# Antibody Fv variants against small ribosomal subunit protein uS10

Target, eukaryotic uS10: MSDFQKEKVEEQEQQQQQIIKIRITLTSTKVKQLENVSSNIVKNAEQHNLVKKGPVRLPTKVLKISTRKTPNGEGSKTWETYEMRIHKRYIDLEAPVQIVKRITQITIEPGVDVEVVVASN

Starting heavy chain (HC) and light chain (LC), each numbered sequentially: VH: QVQLVQSGAEVKKPGASVKVSCKASGYYFLLYSIHWVRQAPGQGLEWMGRINLLIDQTKYAPRLQDRVTMTRDTSTSTVYMELSSLRSEDTAVYYCARLLREGGQKYYWGQGTTVTVSS VL: DVVMTQSPLSLPVTLGQPASISCKSSQSFVDDVGNERFNWFQQRPGQSPRRLIYEGSKRDSGVPDRFSGSGSGTDFTLKISRVEAEDVGVYYCMQLVLGRVTFGQGTRLEIK

This is the structural model for those sequences.
């Protein structure tokens, strides 16, 4: 094996071991499902011995949707208002790139929205 | 640098299907959702749906729900949008986009794919 | 169903004069700090859309300070303090909530 080929293999191994910082943000109107998903992500992070922070609760938002039951033509105008409570948590993780793929295989309960952001630095 | 590169223009007959590709590069593909937005000539932007690549979950606009399918190929970092039972009103430019909820993060649009449906 | 309604749909403006575009959403957050999902986009002829304003009032990088966003609840406004020739195009409000996107119908800005 040439010194050049050995050097390439070592560089690839270092890149695969590079730690990236990610934030997993979980959003749902169903607080129990949100807590279950959050707990499962924390458990998976602990099983992989990852550096983690959270889960952190963010302020609950109340979404208000007002629509008209507008009849075409004459008549009284009426409104319907629907409220939803939107719960939000985040979990910060530090993981090698190859471990990030394993995290993406977690099962997310219906009704939980997941967003991931990779830290720039 | 982040890039979203779409497949080339297509001409289709009514009743056919079209499958537009969107190849992503310069970022961790599975960590970000991809949205599809179309624009008919002289018309506004219409959201078609999105695929959450982390959990392989789709959400579609109700008007298109029975005709649109979004899929991924992780080995090529490519997202596909397939629209079936094409009609002349489906003539549009189709965009893929990385639109994040966190407003301070950078957004990205593909270059657009022109799909023409004519008899 | 979420509806985003823009006004006006066509906006002819004299160079150097102000312009104002209004957008009304069928959704609101109970407090005004919930504007974080509200965006304004500009589409110049033949180009992909470009974000101007995010979180209701914050300018995206590289956006001139003559563009400003304001509003709360269901009512949002994009203002251009002094319209320049390069501002010709179509302007869209947009909201992203729970993974779903809604665009306004667009406002075509033209120079008189």

Every structure and binding outcome described here is a computational prediction, not a measurement.

## CDR-H1 and CDR-L1

The first candidate makes the edit HC L31W in CDR-H1, where the leucine rests against target strand residues V116 and V118. Predicted outcome: a large loss of affinity. No reliable binding pose emerges, perhaps because tryptophan is too bulky for the space the leucine fills. The starting design remains the incumbent.

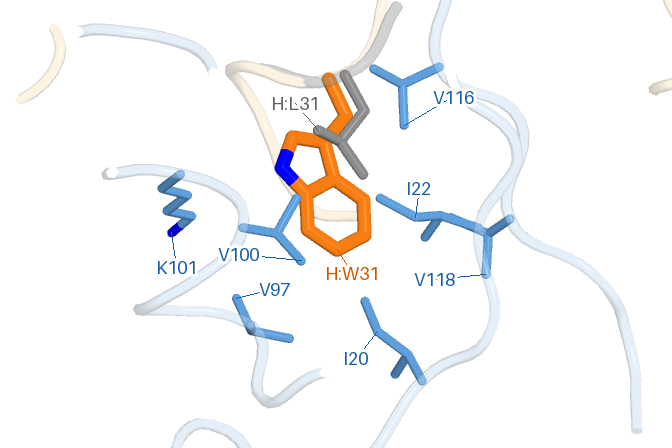
HC L31W, with the old side chain in gray, the new one in orange, and target residues including V97, V116 and V118 in blue. Only one of the repeated predictions is pictured each time, with dashes for its possible hydrogen bonds; only those that persist from model to model count as bonds in the text.

LC F29Q replaces a CDR-L1 phenylalanine that lies against target K61 and L63. The model suggests that the edit lowers affinity, so it is dropped. Glutamine only grazes target L63 and K64, and LC V30 loses its packing with target V62. The nonpolar ring probably helps seat the loop along this strand.

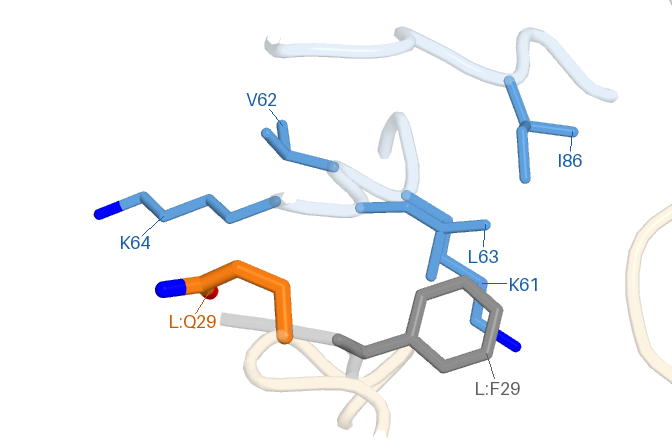
LC F29Q beside target K61, V62, L63 and K64.

LC F29Y adds a hydroxyl to the same ring, next to target K61 and L63. Carrying it, the binder is predicted to bind less well than the incumbent, and LC F29 stays. Tyrosine keeps only the target L63 contact. Also lost are the LC S28 backbone hydrogen bond to target K64, the LC V30 packing with target V62 and the HC R101 salt bridge to target D113. Both substitutions suggest that this position tolerates added polarity poorly.

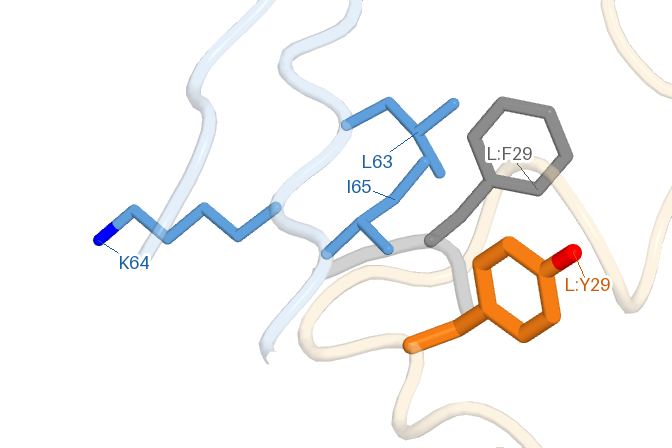
LC F29Y near target L63, K64 and I65, with the old binder laid onto the new pose.

## CDR-H2 and the light-chain loops

HC I55V shortens a CDR-H2 side chain that touches target I108. With this edit, engagement with the target is expected to improve, and the candidate becomes the incumbent. Valine contacts target helix residue T104 as well as I108, so the smaller branched group may settle more easily at the end of the helix.

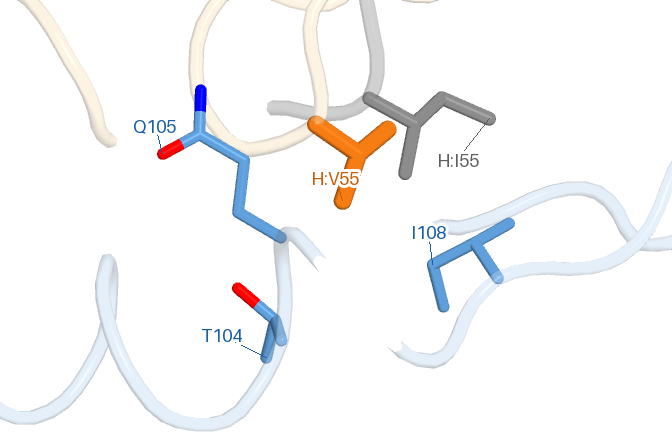
HC I55V with target T104, Q105 and I108.

LC G99R puts arginine in CDR-L3, in place of a glycine that just brushes target D113. The predicted outcome is a large loss of affinity, and the incumbent stands. The binder can no longer be placed with confidence. Although the nearby aspartate might attract arginine, the loop may need glycine's small size or backbone freedom.

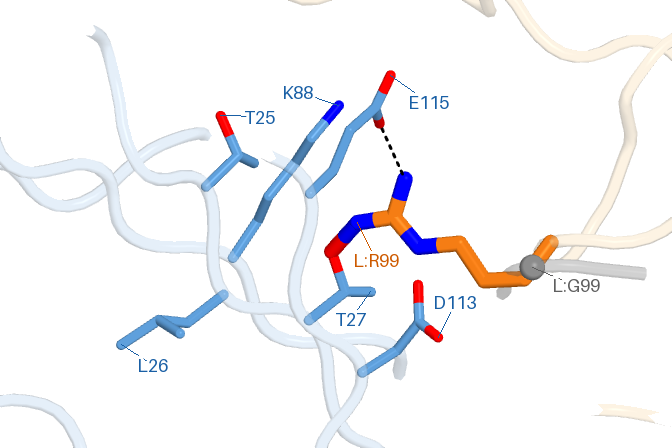
LC G99R with target T27, K88, D113 and E115.

LC V33Y enlarges a CDR-L1 residue that has only marginal contact with target K61. Modelled affinity is lower than before, so the edit is set aside. Tyrosine reaches target I86, but the backbone hydrogen bonds from LC S28 and V30 to target K64 and V62 disappear, along with the packing against V62. The ring seems to gain its contact by pulling the loop out of its strand pairing.

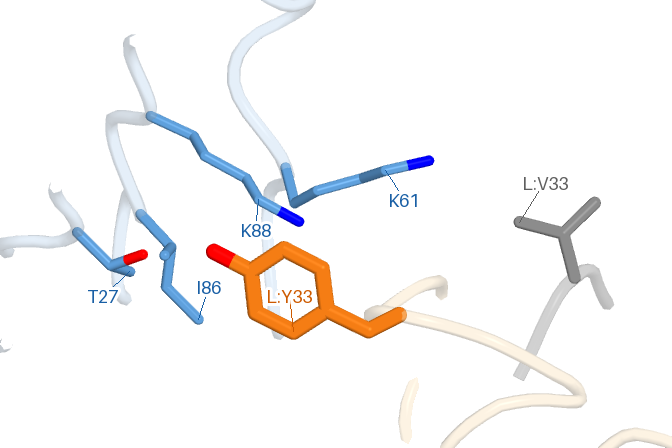
LC V33Y near target K61, I86 and K88, with the old binder laid onto the new pose.

## The charged strand surface around target K88 and D113

HC R101Q changes a CDR-H3 arginine that hydrogen-bonds to target T27, forms a salt bridge with D113 and leans on E115. The binder carrying it is improved in predicted binding and takes over as the incumbent. HC Q101 makes a backbone hydrogen bond to target E115, while HC L100 gains packing with target E115 and HC L54 with target V114. Against that, HC L54 leaves target V100, and HC E102 nears the like charge of target E115. Removing a long, positive side chain near target K88 may be worth more than the salt bridge.

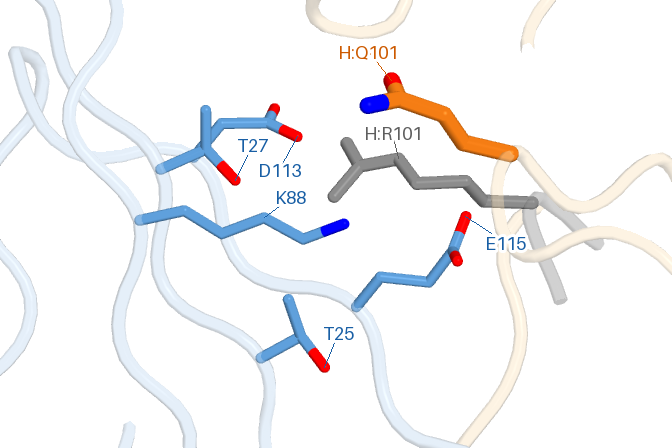
HC R101Q among target T27, K88, D113 and E115.

LC V33D/R37Y alters two CDR-L1 positions: the valine has no stable target contact in the incumbent, and the arginine sits near the positive target K88. Engagement is predicted to be enhanced, and both edits are carried forward. The aspartate has no stable contact either, and the tyrosine only skims target K61 and I86. However, LC E36 gains a salt bridge to target K88 and LC D32 meets target K61, while LC F29 loses target I86. A more negative loop plausibly suits these lysines, though neither edit can be credited alone.

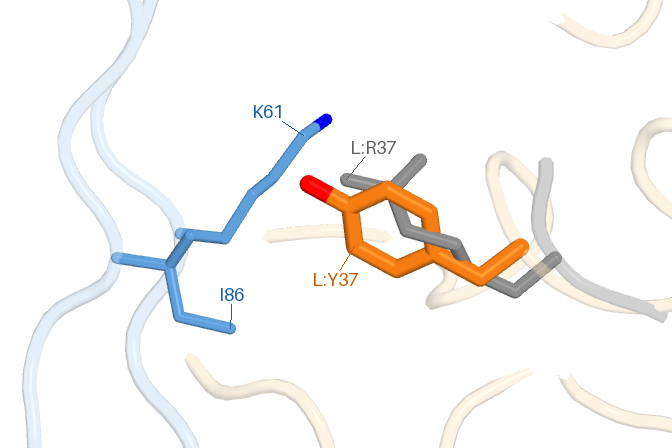
LC R37Y beside target K61 and I86.

HC R50K exchanges the CDR-H2 arginine that forms a salt bridge with target D113. Predicted outcome: essentially no change in affinity, so the incumbent keeps arginine. Lysine makes the same bridge, although HC L54 loses contact with target V114. The positive charge appears to matter more than the group that carries it.

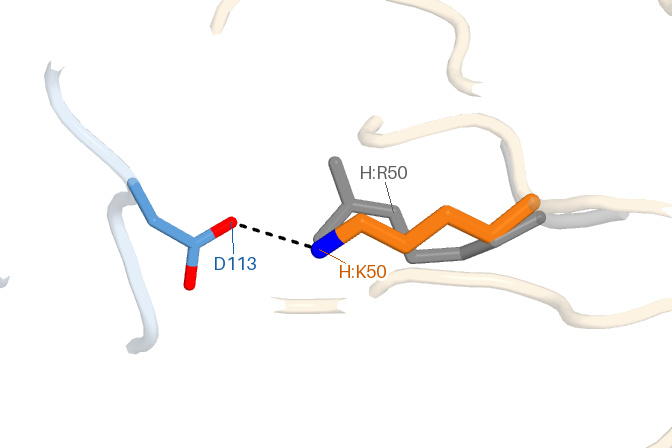
HC R50K with target D113.

## CDR-H2 and its flanking contacts

HC V55H/Q105L replaces the valine nestled against target T104, I108 and V114, and a CDR-H3 glutamine lying on target V117. The model puts affinity far lower than before, and neither edit is kept. There is no dependable pose from which to read contacts. Histidine may be too large or polar for the valine's site, but the leucine could also be responsible.

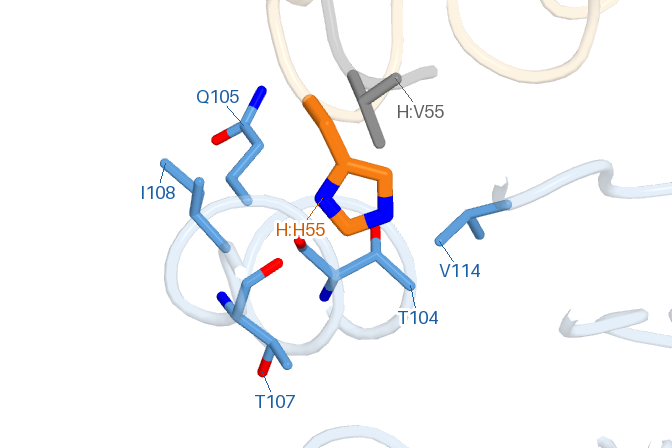
HC V55H with target T104, I108 and V114.

The next candidate is HC L54S/LC D32Y. The CDR-H2 leucine contacts target K101, T104, V114 and V116 and has a backbone hydrogen bond to K101; the CDR-L1 aspartate forms a salt bridge with target K61. Predicted binding is severely impaired relative to the incumbent, which stays. Serine makes only a backbone hydrogen bond to target T104, and tyrosine touches target K61 and V62 without a charge pair. HC Y32 and L100 pick up target V117, but HC L31, LC F29 and LC V30 each lose packing. The missing leucine bulk, the missing salt bridge or both could explain the result.

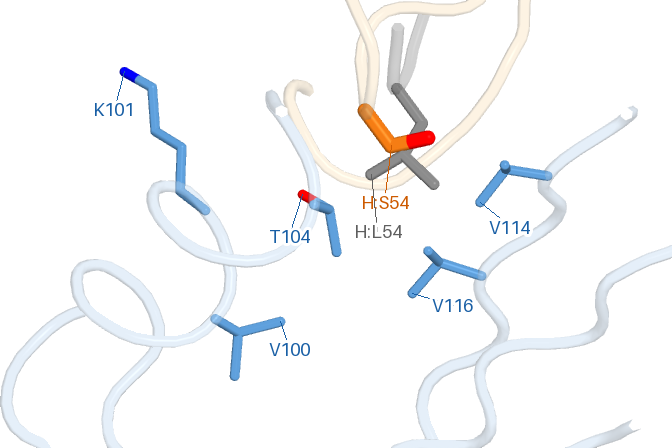
HC L54S with target K101, T104, V114 and V116.

HC V55I restores isoleucine where valine contacts target T104, I108 and V114. Engagement is expected to be roughly preserved, and the incumbent retains valine. Isoleucine holds target I108 and V114 but not T104. Valine's earlier advantage may depend on the surrounding sequence; the contacts do not explain the difference.

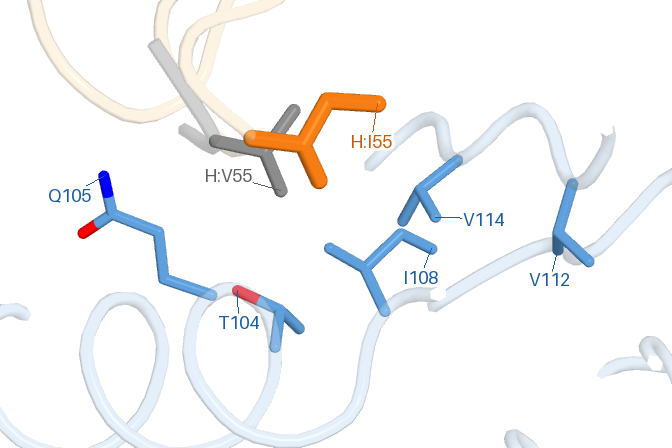
HC V55I with target T104, I108 and V114.

HC R50Y puts an uncharged ring in place of the arginine paired with target D113. The predicted result is a steep loss of affinity, and the edit is dropped. Tyrosine hydrogen-bonds to target D113, but the pose shifts: HC L31 loses target V97, HC L54 loses target V114, and HC L53 loses its backbone hydrogen bond to target K101. Since lysine is tolerated, the position seems to need a flexible, positive side chain.

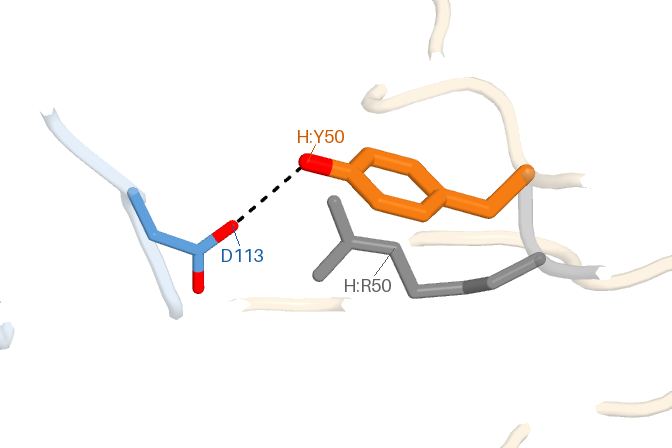
HC R50Y with target D113.

## Interface edges in CDR-L1 and CDR-H1

LC Q27S shortens a CDR-L1 glutamine that rests on target L63. The model leaves affinity about where it was, and the incumbent is unchanged. Serine touches target L63 and I65, while HC V55 loses target V114. Glutamine's length appears unnecessary here.

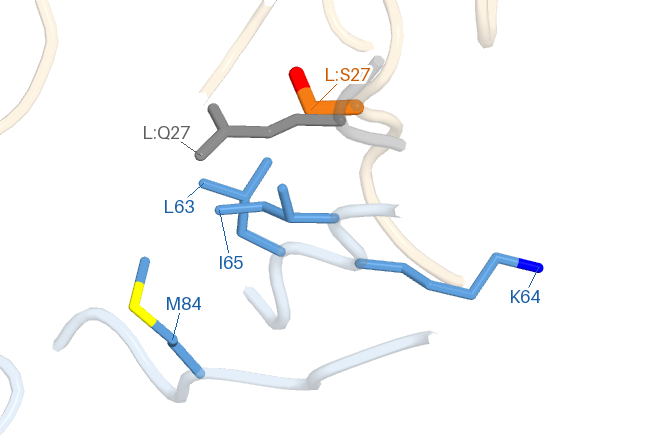
LC Q27S near target L63, K64 and I65.

HC L30E introduces an acid in CDR-H1, where leucine lies against target helix residue K101. Carrying it, the binder is predicted to bind better than the incumbent and replaces it. Glutamate keeps the packing and adds a salt bridge to target K101, which gives up its bonds to HC L53 and D56. Target Q105 trades a hydrogen bond with HC D56 for one with the HC L54 backbone, and packing appears between HC Y32 and target V117 and between LC F29 and target I86. Glutamate probably suits the lysine by matching both its aliphatic stem and its charge.

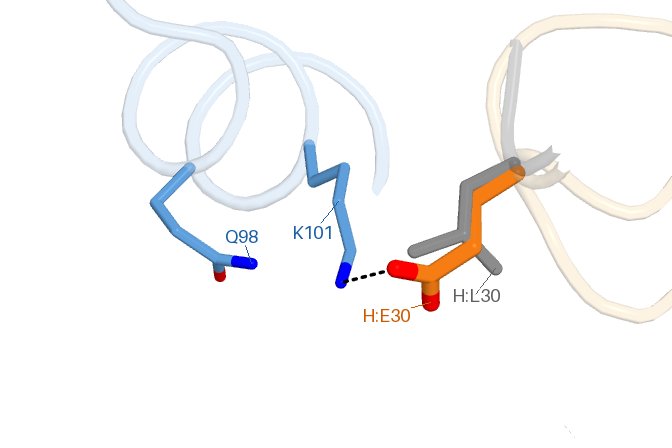
HC L30E beside target Q98 and K101.

## The whole interface

The best design combines HC L30E/I55V/R101Q with LC V33D/R37Y. It ranks far above the start in predicted binding, and its interface is modelled with confidence.

Its sequence: VH: QVQLVQSGAEVKKPGASVKVSCKASGYYFELYSIHWVRQAPGQGLEWMGRINLLVDQTKYAPRLQDRVTMTRDTSTSTVYMELSSLRSEDTAVYYCARLLQEGGQKYYWGQGTTVTVSS VL: DVVMTQSPLSLPVTLGQPASISCKSSQSFVDDDGNEYFNWFQQRPGQSPRRLIYEGSKRDSGVPDRFSGSGSGTDFTLKISRVEAEDVGVYYCMQLVLGRVTFGQGTRLEIK

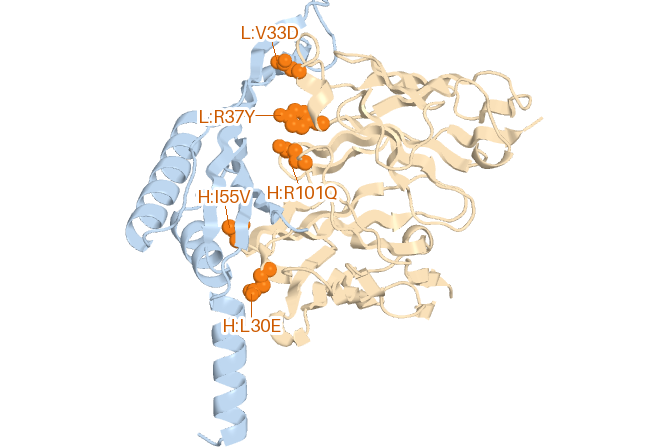
The final complex, with the target in pale blue, the binder in pale orange and the side chains that differ from the start as orange spheres.

The predictions favor moderately sized aliphatic residues against the target's helix and adjoining strand: leucine at HC 31 and 54, and valine or isoleucine at HC 55. They also favor complementary charges, with glutamate at HC 30 for target K101 and arginine or lysine at HC 50 for target D113. At HC 101, neutral glutamine is preferred to arginine.

In the light chain, the models favor phenylalanine at LC 29, intact backbone pairing of LC S28 and V30 with target K64 and V62, and an acidic CDR-L1 facing target K61 and K88. LC 27 accepts glutamine or serine. The predictions argue against bulky replacements at HC 31 or LC 99, added polarity at LC 29, and tyrosine at HC 50 or LC 33, where a new contact comes at the cost of several existing ones.